The target is a DUF779 domain-containing protein from Actinomycetes, possibly a single domain of it. Its binding site spans several strands and their neighbouring loops, mixing hydrophobic and charged side chains.

Target sequence: MDPRTLTPRERAVLDALLAAADADGLHTQAGLVRVVEGCPCGCPTIGFTEAAGRRMTVAVDATVTGTHDTLFLYTFDGELGGIEYAAIDERPAEFPAPERLEITVPHTRQ

Starting binder, a 76-residue minibinder: NRKVSKEEFIDVLYDLYEYVEEGASREDLIKKIKDYIKKYNDENFYENISYIKDLAKKNKDIAAYAILRMIESLEQ

Structure prediction before any mutation:
């Protein structure tokens, strides 16, 4: 797939997830990323870089209010990797509005 | 081919998650998912499991985490 800019909805969701995360390095990347992978089935999932064989770290989780659907922002070695939409109830064509997201940051252990 | 209850779907998700946690390769995970697809005749199950299969083709770690979140969401 040819790289494209994020849609306004994709940008709004990425920005909302990053605002919840305390991750200065990711904010710098957020202005530079392009969508290089989409979901062939038409789901809202987007990828910012090649995923094959890479170790993934979750930066931010969210639940879609009133559904069993979730999404998460992930990284590969500190590089923004993408936003995965894990659908159970709804099969939307685009991400829900940020107001529908109950955002949480996964705890890292000390 | 059978219909799948919510509880049975959760059991499948746990089985897949544990399989990955025990060291299954990406290819092994995909094969196990394909076996589940053949076991049931349920349109919703097919759609949900096919999503997981496609995600596993992309990246095993992403697939495992998505499975975990699906379990947590369904059990809340």
């Amino acid at each position: 797939m040819d790289p494209r800019t994020l849609t306004p909805r994709e940008r709004a969701v990425l920005d909302a997830l990053l605002a919840a995360a305390d991750a200065d390095g990711l904010h710098t990347q957020a202005g530079l990323v392009r969508v290089v992978e989409g979901c062939p089935c038409g789901c809202p999932t987007i990828g910012f870089t090649e995923a094959a064989g890479r170790r993934m770290t979750v930066a931010v989780d969210a639940t879609v209010t009133g559904t069993h659907d979730t999404l998460f922002l992930y990284t590969f070695d500190g590089e923004l990797g993408g936003i995965e939409y894990a659908a159970i109830d709804e099969r939307p064509a685009e991400f829900p509005a940020p107001e529908r997201l109950e955002i949480t940051v996964p705890h890292t252990r000390q | 081919n059978r219909k799948v209850s919510k509880e049975e779907f959760i059991d499948v998700l746990y089985d897949l998650y544990e399989y990955v946690e025990e060291g299954a390769s990406r290819e092994d995970l995909i094969k196990k998912i394909k076996d589940y697809i053949k076991k049931y005749n349920d349109e919703n199950f097919y759609e949900n499991i096919s999503y997981i299969k496609d995600l596993a083709k992309k990246n095993k770690d992403i697939a495992a985490y998505a499975i975990l979140r699906m379990i947590e969401s369904l059990e809340q």

All structures and effects on binding here are computed estimates, and none has been measured. The binder meets the site mainly through its third and fourth helices. Residues below are the binder's unless assigned to the target.

## Step 1

How would valine in place of Ile62, phenylalanine in place of Tyr65 and alanine in place of Arg69 change the interaction? They are predicted to weaken it greatly, leaving no reliable pose. Originally, Ile62 and Tyr65 cover the target's Met56 and Phe72, while Tyr65 hydrogen-bonds and Arg69 salt-bridges to its Asp61. Neither replacement can make those polar bonds.

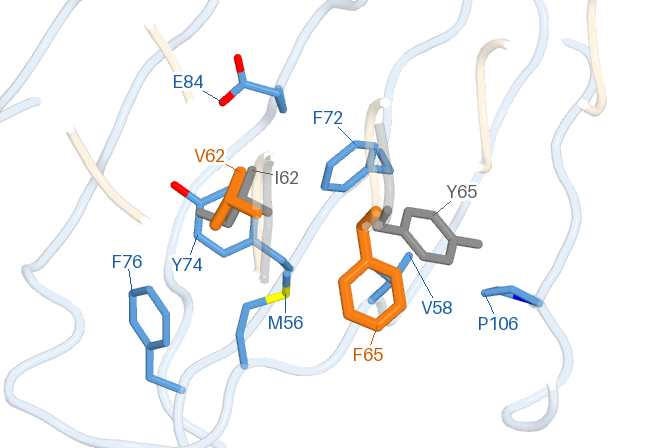
Valine in place of Ile62 and phenylalanine in place of Tyr65 by the target's Met56 and Phe72, with old side chains gray, new ones orange and target residues blue. Dashes in these pictures mark polar contacts in a single prediction; the text follows the consensus of the predictions, so the two can differ.

## Step 2

Do isoleucine in place of Lys6, aspartate in place of Glu47 and glycine in place of Ile62 make the binder less effective? Yes, far less, by prediction. Positions 6 and 47 hardly meet the target. Glycine, lacking a side chain, gives up Ile62's packing against the target's Met56, Phe72, Tyr74 and Glu84, the likeliest cause.

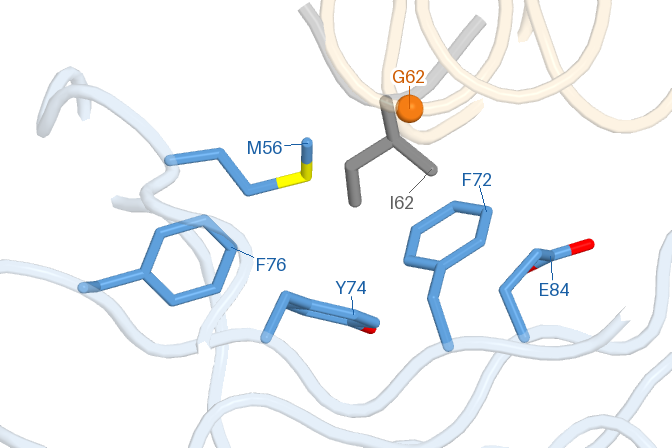
Glycine in place of Ile62, near the target's Met56, Phe72 and Tyr74.

## Step 3

Is the binder improved by lysine in place of Asn44, leucine in place of Met70 and asparagine in place of Gln76? It appears so: predicted binding strengthens, and this becomes the running best. Met70 reached only the target's Ile88, whereas branched leucine also covers its Ala86 and Ala87. Lys44 brings a positive charge against the target's Asp89, which Asn48 now hydrogen-bonds. Asn76 only grazes the target.

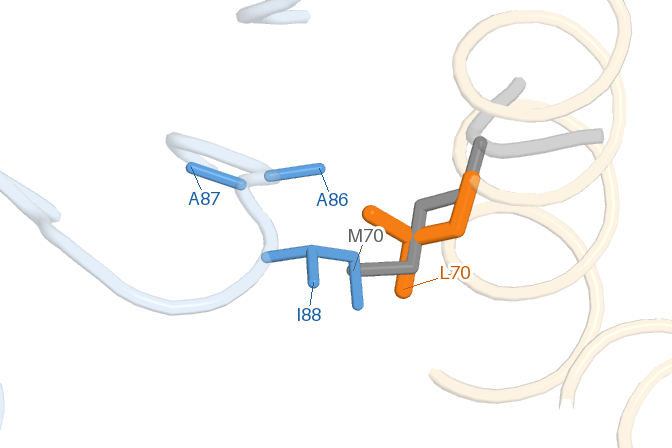
Leucine in place of Met70, beside the target's Ala86, Ala87 and Ile88.

## Step 4

Do proline in place of Arg26, threonine in place of Lys44 and methionine in place of Leu70 strengthen the binder's hold? No, predicted binding gets weaker. Methionine again reaches only the target's Ile88, and short threonine loses its Asp89, undoing both of the previous step's main gains. Position 26 lies off the interface.

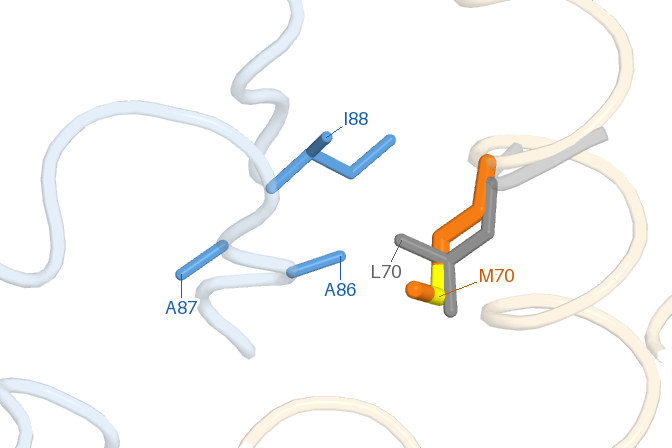
Methionine in place of Leu70, near the target's Ala86, Ala87 and Ile88.

## Step 5

How would binding shift with methionine in place of Tyr51, histidine in place of Leu55 and tryptophan in place of Asp61? It is predicted to weaken. His55 takes over Tyr51's hydrogen bonds to the target's Glu84 and Tyr85 backbone. Tryptophan, however, forfeits aspartate's salt bridge to the target's Arg55 and hydrogen bond to its Met56 backbone, and the added packing apparently cannot compensate.

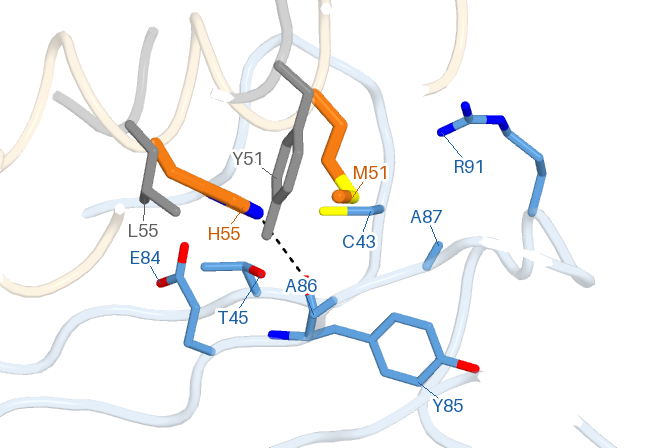
Methionine in place of Tyr51 and histidine in place of Leu55, by the target's Glu84 and Tyr85.

## Step 6

How would glutamine in place of Asn48 and arginine in place of both Lys58 and Ala66 change the interaction? The prediction is much weaker binding, with no dependable pose. Beforehand, Asn48 bonds to the target's Asp89, Lys58 pairs with its Glu37, and Ala66 rests on its Phe72. A long, charged side chain beside that ring may fit badly, though the cause is unresolved.

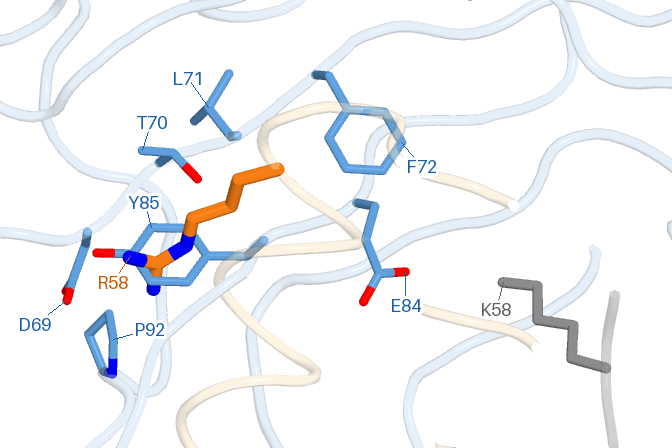
Arginine in place of Lys58, laid onto the earlier pose, with the target's Phe72 and Glu84.

## Step 7

Do glutamine in place of Tyr51, phenylalanine in place of Arg69 and leucine in place of Asn76 make the binder less effective? Yes, far less in the model. Phe69 still packs against the target's Asp61 but cannot salt-bridge to it. Gln51 bonds to the backbone of the target's Ala87, giving up tyrosine's bonds to its Glu84 and Tyr85. Leu76 makes no lasting contact.

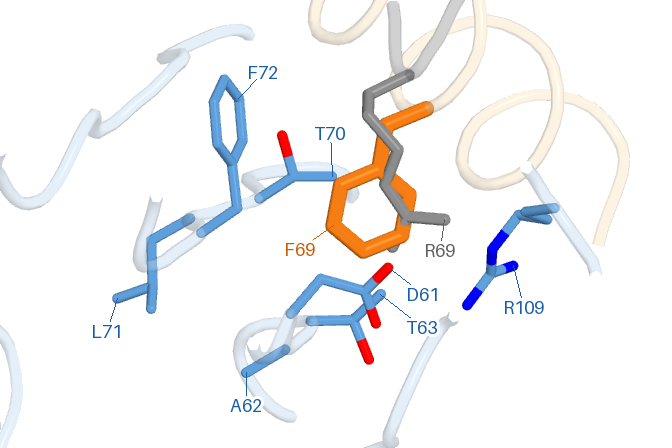
Phenylalanine in place of Arg69, near the target's Asp61, Thr63 and Thr70.

## Step 8

Is the binder improved by threonine in place of Leu55, valine in place of Ala66 and phenylalanine in place of Leu70? It appears not; predicted binding barely changes, and the running best stays. Val66 still meets the target's Phe72, and Phe70 covers its Ala86 to Ile88 as leucine does. Thr55 largely withdraws from the target's Glu84, but Lys58 gains a salt bridge there.

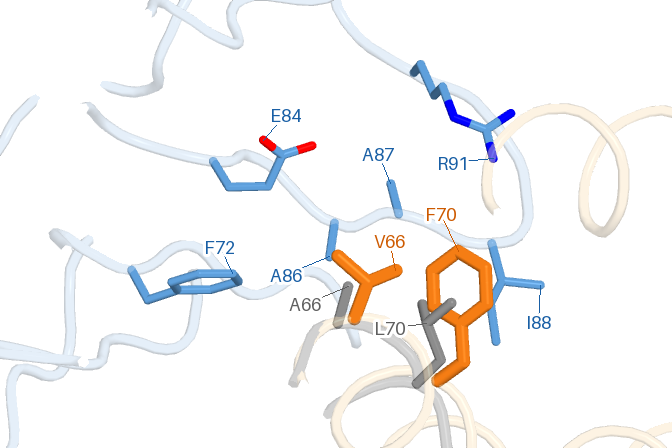
Phenylalanine in place of Leu70 and valine in place of Ala66, by the target's Phe72 and Ile88.

## Step 9

Do isoleucine in place of Phe9, asparagine in place of Leu70 and glutamine in place of Asn76 strengthen the binder's hold? No, computed binding falls sharply and the pose becomes uncertain. Phe9 and Leu70 both lie against the target's Ile88. Shrinking one and making the other polar probably strips away that hydrophobic cover.

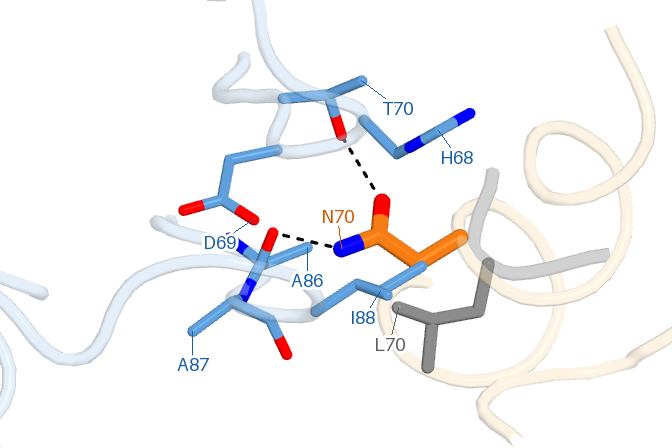
Asparagine in place of Leu70, with the target's Ala86, Ala87 and Ile88.

## Step 10

How would binding shift with glutamine in place of Asn59, glycine in place of Ala66 and alanine in place of Asn76? It is expected to weaken greatly, and no trustworthy pose emerges. Asn59, in a loop, hydrogen-bonds to the backbone of the target's Ala51 and Arg54, where glutamine may be too long. Glycine removes the methyl against the target's Phe72 and may loosen the fourth helix.

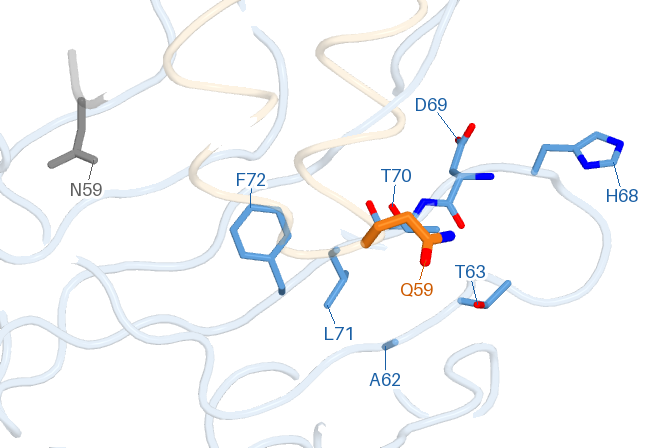
Glutamine in place of Asn59, laid onto the earlier pose, with the target's His68, Thr70 and Phe72.

## Step 11

How would phenylalanine in place of Leu55, arginine in place of Lys58 and aspartate in place of Arg69 change the interaction? They are predicted to weaken it greatly. Phe55 adds packing on the target's Ala86, and Arg58 bridges both its Glu37 and Glu84. But Asp69, despite pairing with the target's Arg109, sets a negative charge beside its Asp61, and that repulsion plausibly dominates.

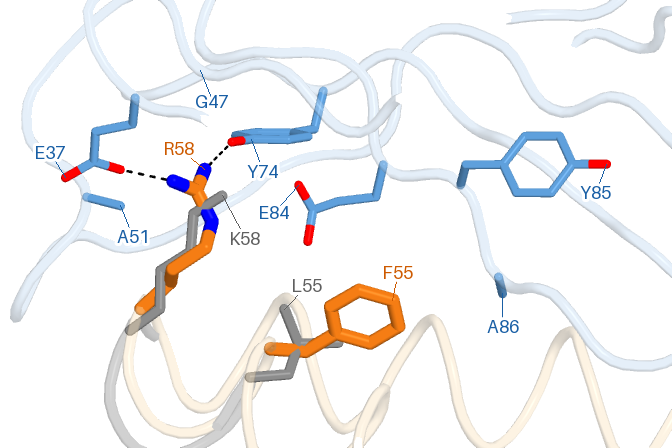
Arginine in place of Lys58 and phenylalanine in place of Leu55, by the target's Glu37 and Glu84.

## Step 12

Do isoleucine in place of Phe9, alanine in place of Leu55 and glutamine in place of Tyr65 make the binder less effective? Yes, the model makes it far less so. Ile9 loses the target's Ile88, and Ala55 scarcely reaches its Glu84. Gln65 still touches the target's Met56, Val58 and Phe72, but offers no ring and loses its Asp61. These losses probably add up.

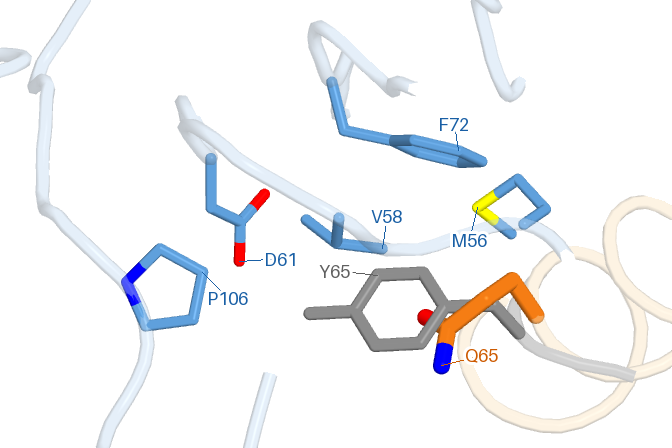
Glutamine in place of Tyr65, among the target's Met56, Val58, Asp61 and Phe72.

## Step 13

Is the binder improved by arginine in place of Asn48, valine in place of Ile62 and phenylalanine in place of Tyr65? It appears not; predicted binding is about level, so the running best stays. Arg48 trades hydrogen bonds for a salt bridge with the target's Asp89. Val62 keeps isoleucine's contacts, and Phe65 stays on the target's Val58 and Phe72 without tyrosine's hydrogen bond. Both appeared in step 1, which points to losing Arg69 as the trouble there, although the backgrounds differ.

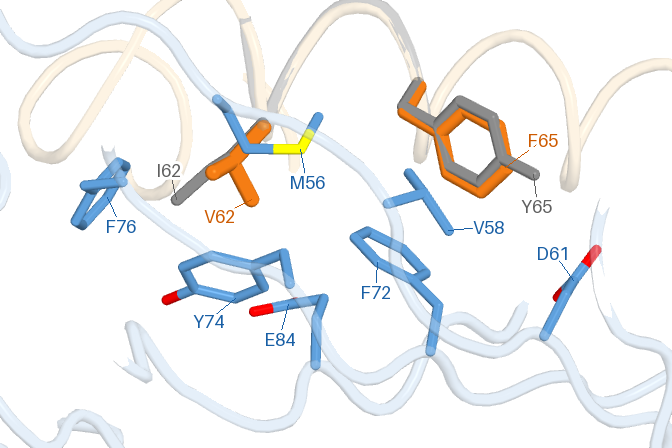
Phenylalanine in place of Tyr65 and valine in place of Ile62, by the target's Val58, Phe72 and Tyr74.

## Step 14

Do tryptophan in place of Phe9, glutamate in place of Asp61 and glycine in place of Arg69 strengthen the binder's hold? No, modelled binding gets weaker. Trp9 loses the target's Ile88. Glu61 keeps the bond to the target's Met56 backbone but not the salt bridge to its Arg55. Gly69 abandons the target's Asp61 and Phe72.

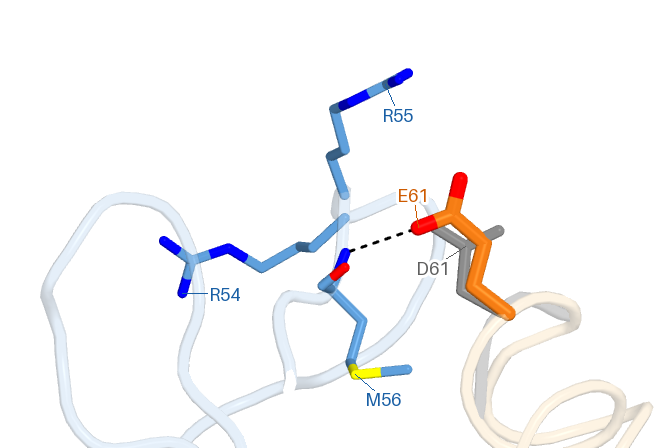
Glutamate in place of Asp61, beside the target's Arg55 and Met56.

## Step 15

How would binding shift with threonine in place of Ser25, glutamate in place of Lys57 and tyrosine in place of Ala66? It is predicted to strengthen, making this the running best. Alanine touched only the target's Phe72, whereas tyrosine lays its ring on the target's Glu84 and Ala86 and hydrogen-bonds to its Arg91. Lys44 also gains a salt bridge to the target's Asp89. Positions 25 and 57 make no lasting contact, so Tyr66 is the likeliest contributor, though it is never tested alone.

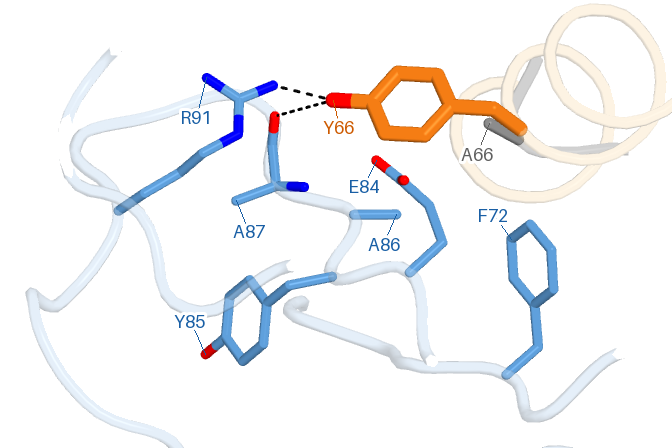
Tyrosine in place of Ala66, near the target's Glu84, Ala86 and Arg91.

## Step 16

How would alanine in place of Leu55, lysine in place of Tyr65 and aspartate in place of Arg69 change the interaction? They are expected to weaken it greatly. Lys65 salt-bridges to the target's Asp61 but loses its Met56. Asp69 leaves the target's Phe72 and again approaches its like-charged Asp61, while Ala55 retreats from its Glu84.

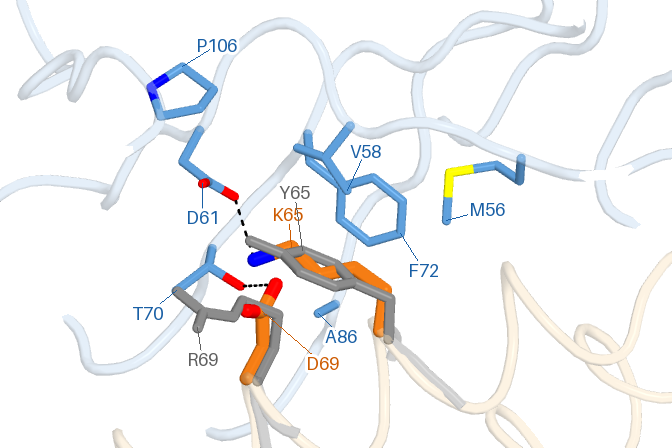
Lysine in place of Tyr65 and aspartate in place of Arg69, by the target's Asp61 and Phe72.

## Step 17

Do serine in place of Asp61 and phenylalanine in place of both Leu55 and Leu70 make the binder less effective? Yes, far less, by prediction. Serine loses the hydrogen bond to the target's Met56 backbone, while Phe55 stays on its Glu84. Phe70, tolerated in step 8, now reaches only the target's Ile88, perhaps crowded by Tyr66.

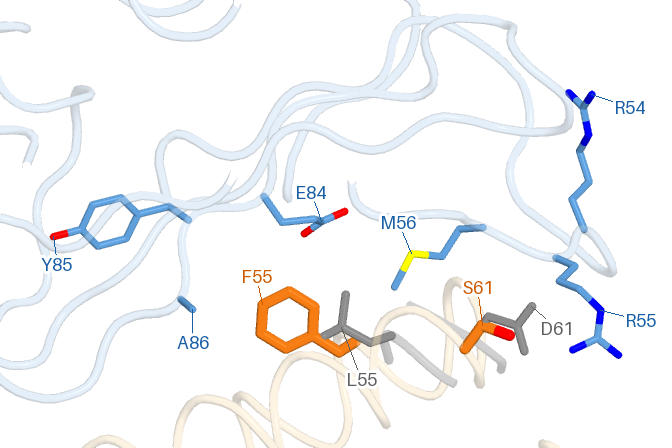
Serine in place of Asp61 and phenylalanine in place of Leu55, by the target's Met56 and Glu84.

## What the target wants

The best design comes from step 15 and is predicted to bind far better than the start. It carries Thr25, Lys44, Glu57, Tyr66, Leu70 and Asn76.

Final sequence: NRKVSKEEFIDVLYDLYEYVEEGATREDLIKKIKDYIKKYNDEKFYENISYIKDLAEKNKDIAAYYILRLIESLEN

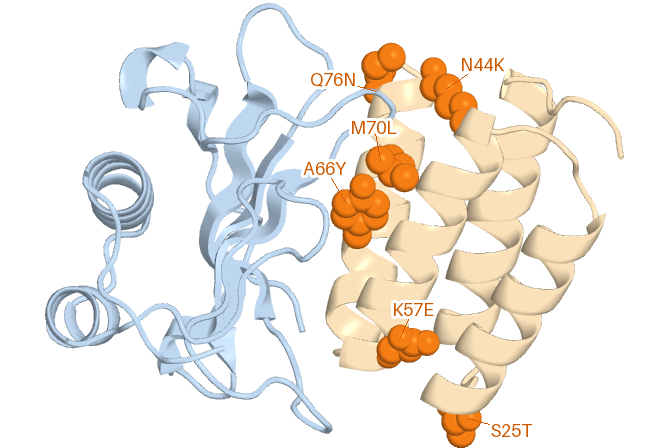
The final complex, with the target pale blue, the binder pale orange and side chains that differ from the start as orange spheres.

Because mutations come in groups, individual preferences are inferences. The predictions favor hydrophobic cover in two places: isoleucine or valine at 62 and an aromatic ring at 65 around the target's Met56 and Phe72, and leucine at 70 across its Ala86 to Ile88. Between them, tyrosine at 66 reaches the target's Arg91.

Around this core, they favor lysine at 44 for the target's Asp89, Tyr51 and Leu55 against its Glu84, and Lys58 for its Glu37. Asn59 and Asp61 supply hydrogen bonds to the target's backbone. They also favor keeping Arg69, since every variant lacking it fares worse.

The things to avoid are a negative charge facing the target's Asp61, glycine at 62 or 66, and polar replacements for the ring at 65 or the leucine at 70.